Q: The target is large ribosomal subunit protein mL53 from Schizosaccharomyces pombe: MIFGYINKLSILNVNPFSKASQSAKLLLAVASKETSNSLYGLNLITSLASKDTNSKPSVEVVYKDGKKLTVDPTKMNIGRLTELIDDYSKTLKFKEMMQK

The starting antibody Fv, with each chain numbered sequentially, is: VH: EVQLVESGGGLVQPGGSLRLSCAASGFTFSSFSMNWVRQAPGKGLEWVGEIRNDGAKYTTHYAESVKGRFTISRDDSKNSLYLQMNSLKTEDTAVYYCARLDDGPPSDDDPNDDLNPWGQGTTVTVSS VL: DIVMTQTPLSLSVTPGQPASISCKSSQSVELYGLVTFLNWVLQKPGQSPQRLIYEASKRDSGVPDRFSGSGSGTDFTLKISRVEAEDVGVYYCMQTLKRTTFGQGTKLEIK

In silico complex, binder last:
Amino acid sequence: MIFGYINKLSILNVNPFSKASQSAKLLLAVASKETSNSLYGLNLITSLASKDTNSKPSVEVVYKDGKKLTVDPTKMNIGRLTELIDDYSKTLKFKEMMQK
Amino acid sequence: EVQLVESGGGLVQPGGSLRLSCAASGFTFSSFSMNWVRQAPGKGLEWVGEIRNDGAKYTTHYAESVKGRFTISRDDSKNSLYLQMNSLKTEDTAVYYCARLDDGPPSDDDPNDDLNPWGQGTTVTVSS
Amino acid sequence: DIVMTQTPLSLSVTPGQPASISCKSSQSVELYGLVTFLNWVLQKPGQSPQRLIYEASKRDSGVPDRFSGSGSGTDFTLKISRVEAEDVGVYYCMQTLKRTTFGQGTKLEIK
Repeated sequence: MIFGYINKLSILNVNPFSKASQSAKLLLAVASKETSNSLYGLNLITSLASKDTNSKPSVEVVYKDGKKLTVDPTKMNIGRLTELIDDYSKTLKFKEMMQK
Repeated sequence: EVQLVESGGGLVQPGGSLRLSCAASGFTFSSFSMNWVRQAPGKGLEWVGEIRNDGAKYTTHYAESVKGRFTISRDDSKNSLYLQMNSLKTEDTAVYYCARLDDGPPSDDDPNDDLNPWGQGTTVTVSS
Repeated sequence: DIVMTQTPLSLSVTPGQPASISCKSSQSVELYGLVTFLNWVLQKPGQSPQRLIYEASKRDSGVPDRFSGSGSGTDFTLKISRVEAEDVGVYYCMQTLKRTTFGQGTKLEIK
């Protein structure tokens, strides 16, 4: 997963007891491991689901160019979720390479 | 019960066109990526392509052997998957399956969301 | 594309004896050390394919425990501890990490 072009990653309303939160929990595990092993300056924000708010899991990405992406993590497995997030990071990586 | 039913197969000449349909029932069709897989007579399985769900913006991907000739579409309101095949070649002769090959997270609400159903297939013959 | 290579391509097994099928991928099908996108699919004679094993080692519902999957990274194995007559068909490994690809298939027959 490419974190170097992401300013903020928000993994919100995660229900640890729900199968539907599986991809959100896996994304949190990936992101947490990366922030402990790297100097990318990623702002990682998480929250747990509350029954009172009837809230749904959500993944929100703010890239270094200010582009924002909101994804429903209940709609795809971790492979597809991270691929979707990485797609825009790859365009930023290509732009950076073209600036040489 | 979970069902995928393909239709629209038949005999077509090289250079011709054919449209396949797949009717889905018994699961939340709109939640899943859907795939076409084909099997030439006496041969193994070959992935043709996919169309992802609404959450993934319905993006499509195709095998190189069919790219530019085949188009996958879906209508979630009709629980239907489609394969438009143009510029058909004799090597496109196969049984075509629709299938759910890759899942999102398991649903808390529908146990059928853990299945990977395949249809029974529809036969396409491309011959002079 | 990720190339999946199965060996052997054909097996003839005496009932009650074990069978083993190897699958090798050209790239790792394991993601982040967390999920392995490797499946085993059986196509019985005259039937559509059906999944037996997902995530390299997890059996689908209703699959007998004589079927077991193992492996990681690029090297995977399907084992049948005691082959039965209903196990005949063609076995495929399949990866779904990237564009789906299948192995060539392994035809299992009873001697």

A: Every structure and binding outcome here is a computed prediction, and none comes from an assay.

Q: Do VH Ala56Tyr, VH Gly104Leu and VL Leu34Arg together undermine the starting design?

A: Yes, predicted binding falls, so the start remains the incumbent. VH Tyr56 gains packing on target Met76, Arg80 and Leu84, VH Leu104 settles against target Lys75 and Met76, and VL Arg34 meets target Leu26 as leucine did. These contacts don't explain the loss.

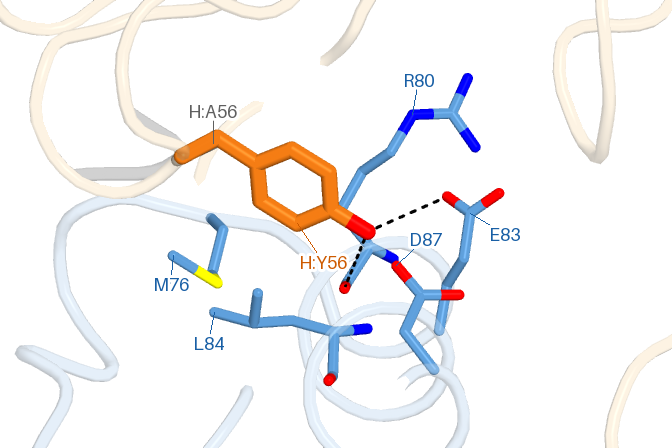
VH Ala56Tyr near target Met76, Arg80, Glu83 and Leu84, with the old side chain gray, the new one orange and target residues blue. In every panel, a dashed line is a polar contact in that particular model; the discussion ignores those that don't recur across predictions.

Q: Would dropping VH Ser107Tyr mean missing a better binder?

A: No, it is predicted to bind about the same. In CDR-H3, serine grazes target Lys19, whereas tyrosine rests on target Thr74. VH Asp102 loses its salt bridge to target Arg80, possibly offsetting that.

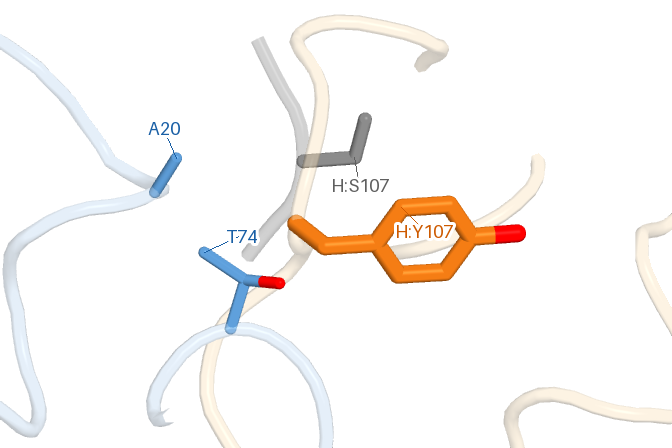
VH Ser107Tyr with target Ala20 and Thr74.

Q: Is VH Asp103Thr a neutral change?

A: Yes, neutral in the model. Both residues hydrogen-bond to target Asn77 through their backbone, which probably makes the side chain less important.

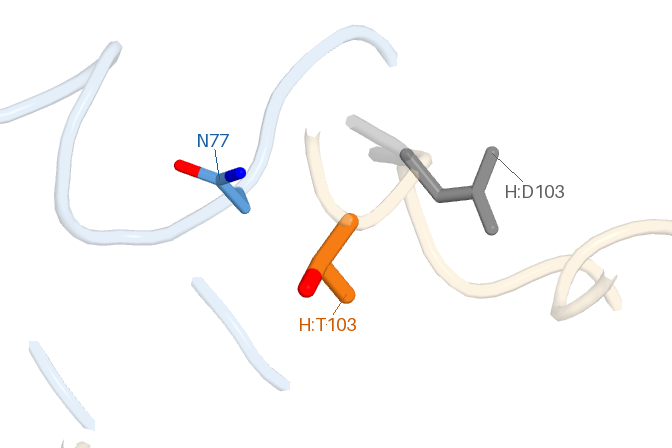
VH Asp103Thr with target Asn77.

Q: Does VL Leu31Tyr enhance affinity over the incumbent?

A: No, predicted affinity is comparable. This CDR-L1 tyrosine keeps leucine's contact with target Ile78, reaches target Val30 and hydrogen-bonds to target Thr82. But VL Tyr32 loses its own bond to that threonine, suggesting an even trade.

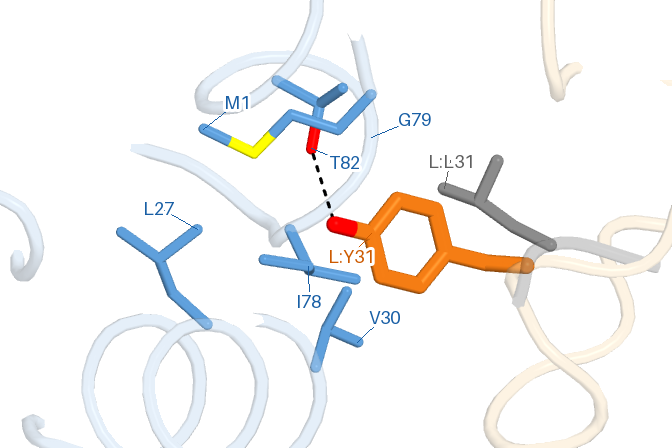
VL Leu31Tyr with target Val30, Ile78 and Thr82.

Q: VH Pro105Tyr: keep or toss?

A: Toss; modelled binding worsens. Proline sits against target Ala20, Thr74 and Met76, while tyrosine lies on target Gln22, Leu26 and Asn77. VH Asn53 loses its hydrogen bond to target Lys75, and VH Asp102 its salt bridge, so the bulkier ring may disturb the fit.

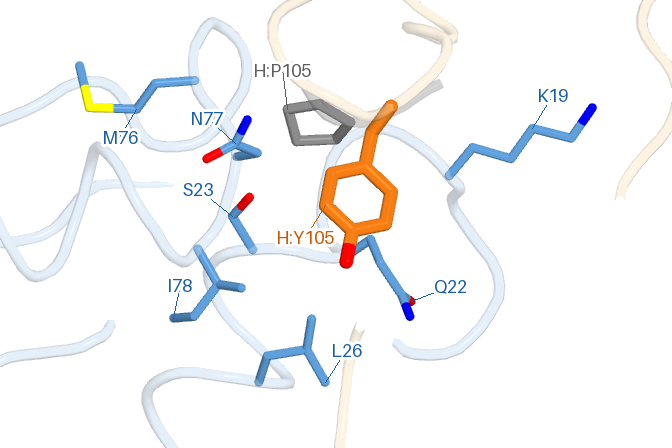
VH Pro105Tyr with target Gln22, Leu26, Met76 and Asn77.

Q: VH Asp103Asn, VH Asp108Val and VL Leu31Tyr together: gain, loss or wash?

A: A predicted loss, with a shifted pose. VH Asn103 lacks the backbone bond to target Asn77, and VH Val108 gives up aspartate's hydrogen bond and packing with target Ser18. VL Tyr31 repeats its earlier contacts and is neutral alone, so suspicion falls on the VH mutations or the combination.

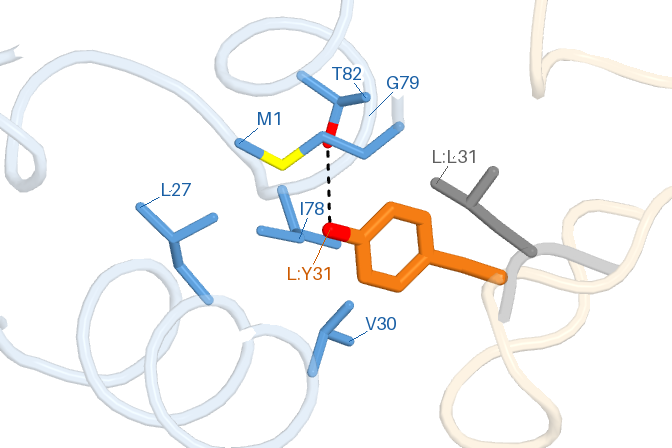
VL Leu31Tyr with target Val30, Ile78 and Thr82.

Q: Does VL Leu97Trp undermine what the incumbent does well?

A: No, it is predicted to keep pace. In CDR-L3, leucine only brushes target Arg80, while tryptophan bonds to it through the backbone. The large ring finds no steady packing.

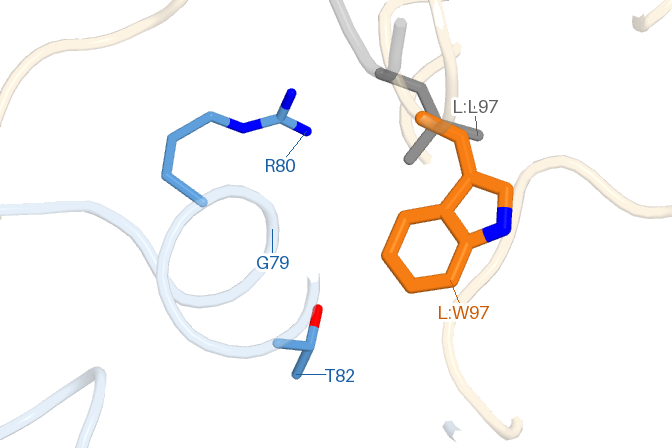
VL Leu97Trp with target Gly79, Arg80 and Thr82.

Q: If I drop VH Pro106Tyr, do I miss a better binder?

A: Yes, it is predicted to bind slightly better and becomes the incumbent. Tyrosine keeps proline's packing on target Lys19 and adds target Gln22 and Asn77, while its backbone hydrogen bond moves from target Ala20 to Thr74. The wider reach may outweigh the packing that VH Pro105 loses.

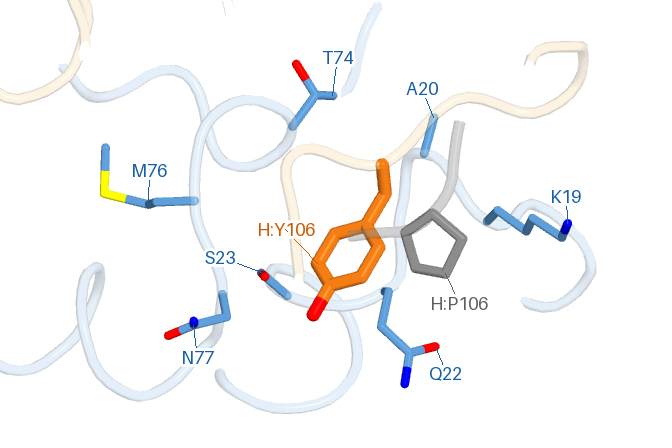
VH Pro106Tyr with target Lys19, Gln22, Thr74 and Asn77.

Q: Is combining VH Gly55Met, VH Asp108Thr and VL Tyr32Ile neutral?

A: No, computed binding is far worse. VH Met55 gains packing on target Val71, Asp72 and Met76, but VH Thr108 loses the hydrogen bonds to target Ser18 and Lys19, and VL Ile32 lets go of target Met1 and Thr82. Those losses may matter, though no mutation is isolated.

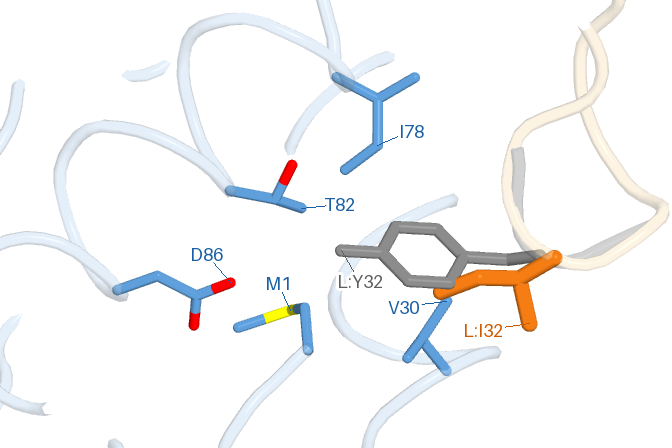
VL Tyr32Ile with target Met1, Val30 and Thr82.

Q: Does VH Ala56Leu show enhanced affinity?

A: Yes, predicted affinity improves, making this the incumbent. Alanine in CDR-H2 has no lasting contact, whereas leucine reaches target Met76 and Arg80. Its longer hydrophobic side chain plausibly suits methionine and the nonpolar stem of arginine.

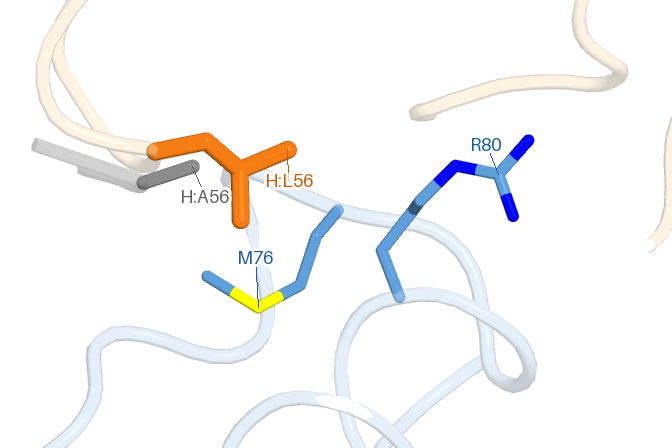
VH Ala56Leu with target Met76 and Arg80.

Q: Keep or toss VL Tyr32Glu?

A: Either; predicted binding is about level, and the incumbent stays. Glutamate retains tyrosine's packing on target Val30 and its hydrogen bond to the backbone of target Met1, but loses target Thr82. The ring appears dispensable here.

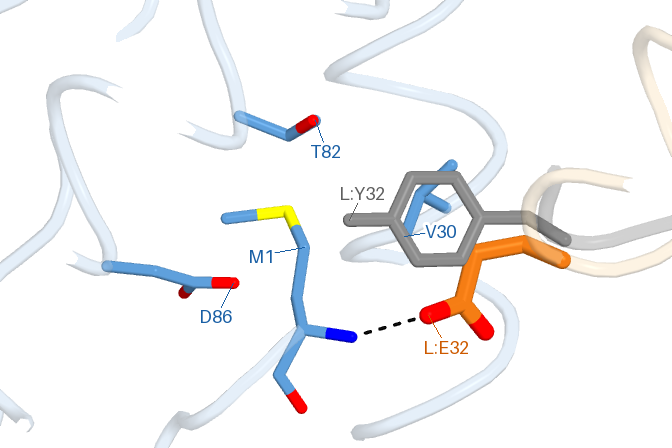
VL Tyr32Glu with target Met1, Val30 and Thr82.

Q: A quick check on the reversion VH Tyr106Pro: gain, loss or wash?

A: A computed loss, again favoring tyrosine. Both residues touch target Lys19 and Gln22, so their own contacts don't explain it. Elsewhere, VH Asp113 loses a salt bridge to target Lys19, and VL Tyr32 its bond to target Thr82.

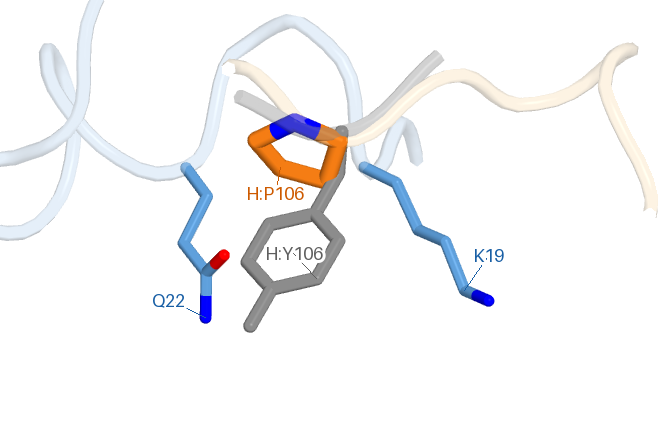
VH Tyr106Pro with target Lys19 and Gln22.

Q: Does VH Arg52Glu undermine the incumbent?

A: Yes, it is expected to weaken binding. This CDR-H2 arginine pairs with target Glu83 despite lying near the positive target Arg80. Glutamate pairs with that arginine instead, and VL Thr96 and Leu97 lose their backbone bonds to it. The original network apparently matters more than relieving the repulsion.

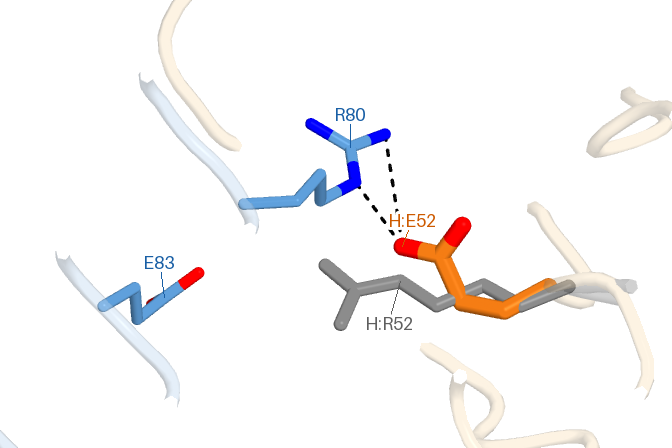
VH Arg52Glu with target Arg80 and Glu83.

Q: Would leaving out VH Asp54Glu cost me a better binder?

A: No, modelled binding is about the same. Aspartate only skims target Lys75 and glutamate has no stable contact, so little seems at stake.

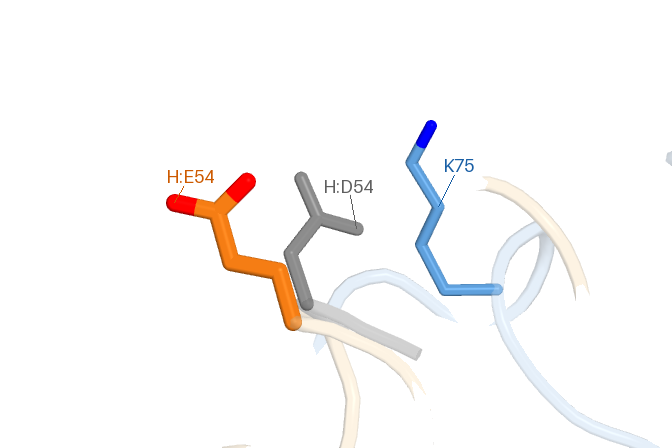
VH Asp54Glu with target Lys75.

Q: Is VH Ser30Asp neutral for binding?

A: Yes, it is predicted to be. Neither residue engages the target from this CDR-H1 position.

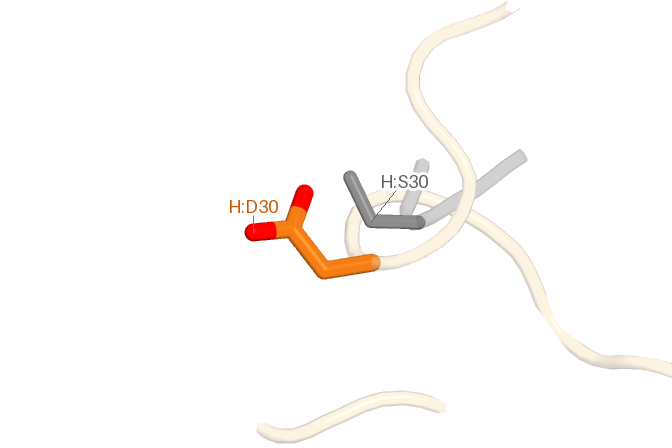
VH Ser30Asp, with no target residue close enough to draw.

Q: Does VH Asp113Glu raise affinity?

A: No, computed affinity is comparable. Glutamate loses aspartate's salt bridge to target Lys19, but VH Asp114 takes it over, which probably compensates.

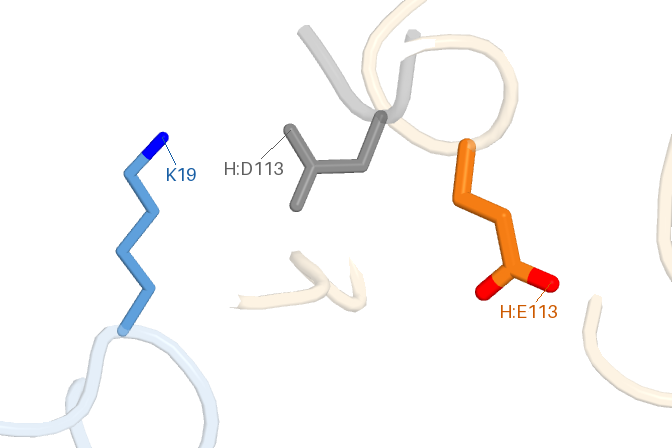
VH Asp113Glu with target Lys19.

Q: VL Leu97Glu: keep or toss?

A: Either; predicted binding holds, and the incumbent stays. Both residues bond to target Arg80 through their backbone, as tryptophan does, which may explain this position's tolerance.

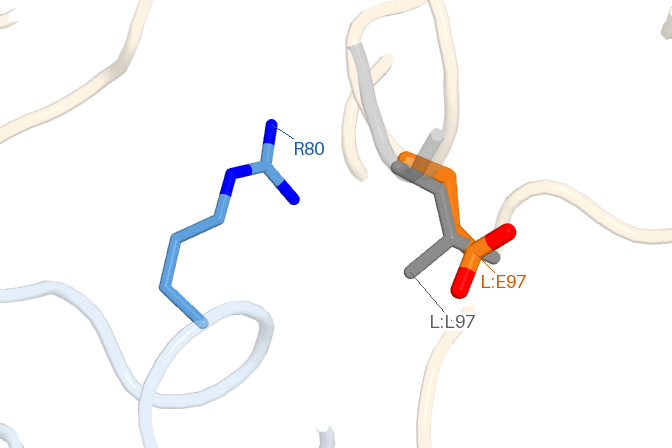
VL Leu97Glu with target Arg80.

Q: Is a round with VH Asp54Asn, VH Leu56Pro and VL Glu30Asp a gain, loss or wash?

A: A predicted loss. VH Pro56 gives up leucine's packing on target Met76 and Arg80, while the other two positions have little or no contact before or after. Proline is the likeliest cause, though it isn't tested alone.

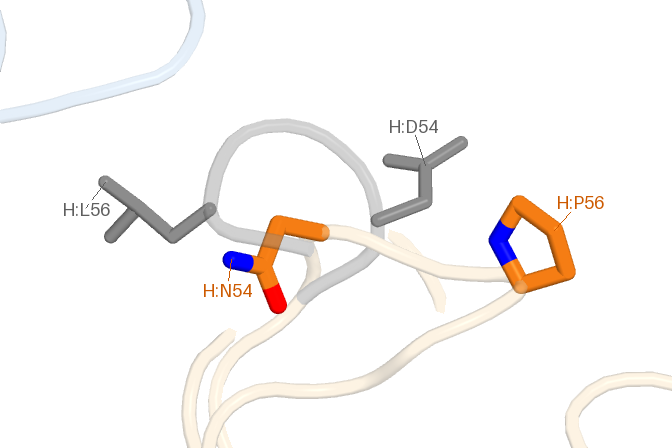
VH Leu56Pro and Asp54Asn, with the old binder laid onto the new pose and no target residue close enough to draw.

Q: Do VH Ser31Tyr, Gly55Asp and Asn112Asp together undermine the incumbent?

A: No, they are predicted to build on it slightly, and all are carried forward. VH Tyr31 leans on target Lys75, where serine has no steady contact. VH Asp55 turns glycine's faint touch into a salt bridge with that lysine, although nearby target Asp72 may repel it. VH position 112 stays out of contact. The credit can't be divided.

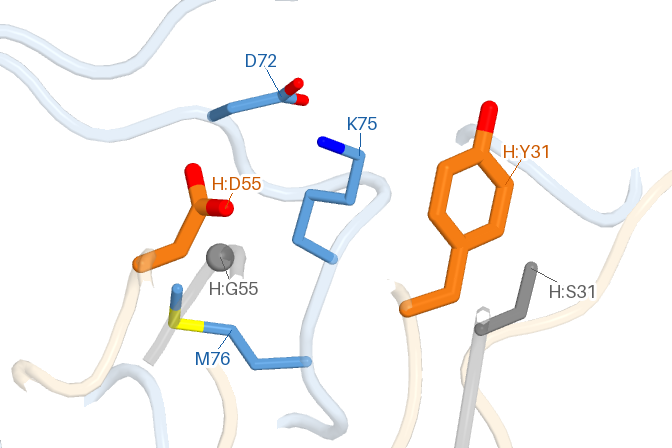
VH Gly55Asp and Ser31Tyr with target Asp72, Lys75 and Met76.

Q: Which design is best overall?

A: That latest incumbent, predicted to bind far better than the start. It carries VH Ser31Tyr, Gly55Asp, Ala56Leu, Pro106Tyr and Asn112Asp: VH: EVQLVESGGGLVQPGGSLRLSCAASGFTFSYFSMNWVRQAPGKGLEWVGEIRNDDLKYTTHYAESVKGRFTISRDDSKNSLYLQMNSLKTEDTAVYYCARLDDGPYSDDDPDDDLNPWGQGTTVTVSS VL: DIVMTQTPLSLSVTPGQPASISCKSSQSVELYGLVTFLNWVLQKPGQSPQRLIYEASKRDSGVPDRFSGSGSGTDFTLKISRVEAEDVGVYYCMQTLKRTTFGQGTKLEIK

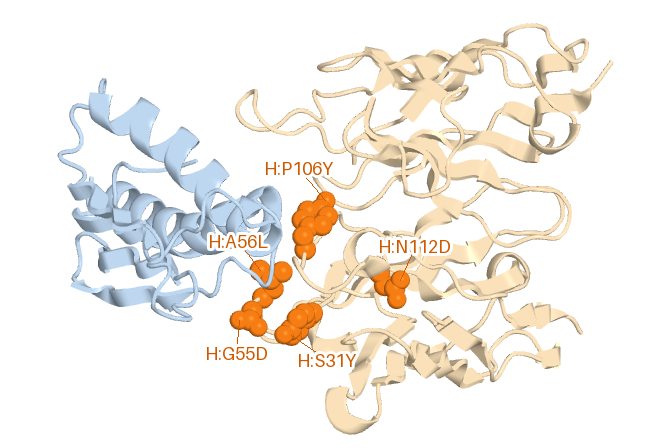
The final complex, with the target pale blue, the binder pale orange and side chains that differ from the start as orange spheres.

Q: What does this target want from a binder?

A: The predictions favor added packing that preserves the existing polar network. The clearest cases are leucine at VH 56, against target Met76, Arg80 and Leu84, and tyrosine at VH 106, against target Lys19. Tyrosine at VH 31 and aspartate at VH 55, around target Lys75, have support only as part of a combination.

On the target's helix, VH Arg52 pairs with Glu83, VH Asp102 pairs with Arg80, and the backbone of VL Thr96 and Leu97 bonds to that same arginine. CDR-L1 covers target Leu26, Val30 and Ile78 with largely hydrophobic side chains, though VL 32 tolerates glutamate.

The predictions argue against reversing the charge at VH 52, placing tyrosine at VH 105 or restoring proline at VH 106. Less certainly, since the evidence comes from combined mutations, they favor keeping VH Asp108 for its bonds to target Ser18 and Lys19 and avoiding proline at VH 56. Little is expected from changing side chains where only the backbone binds.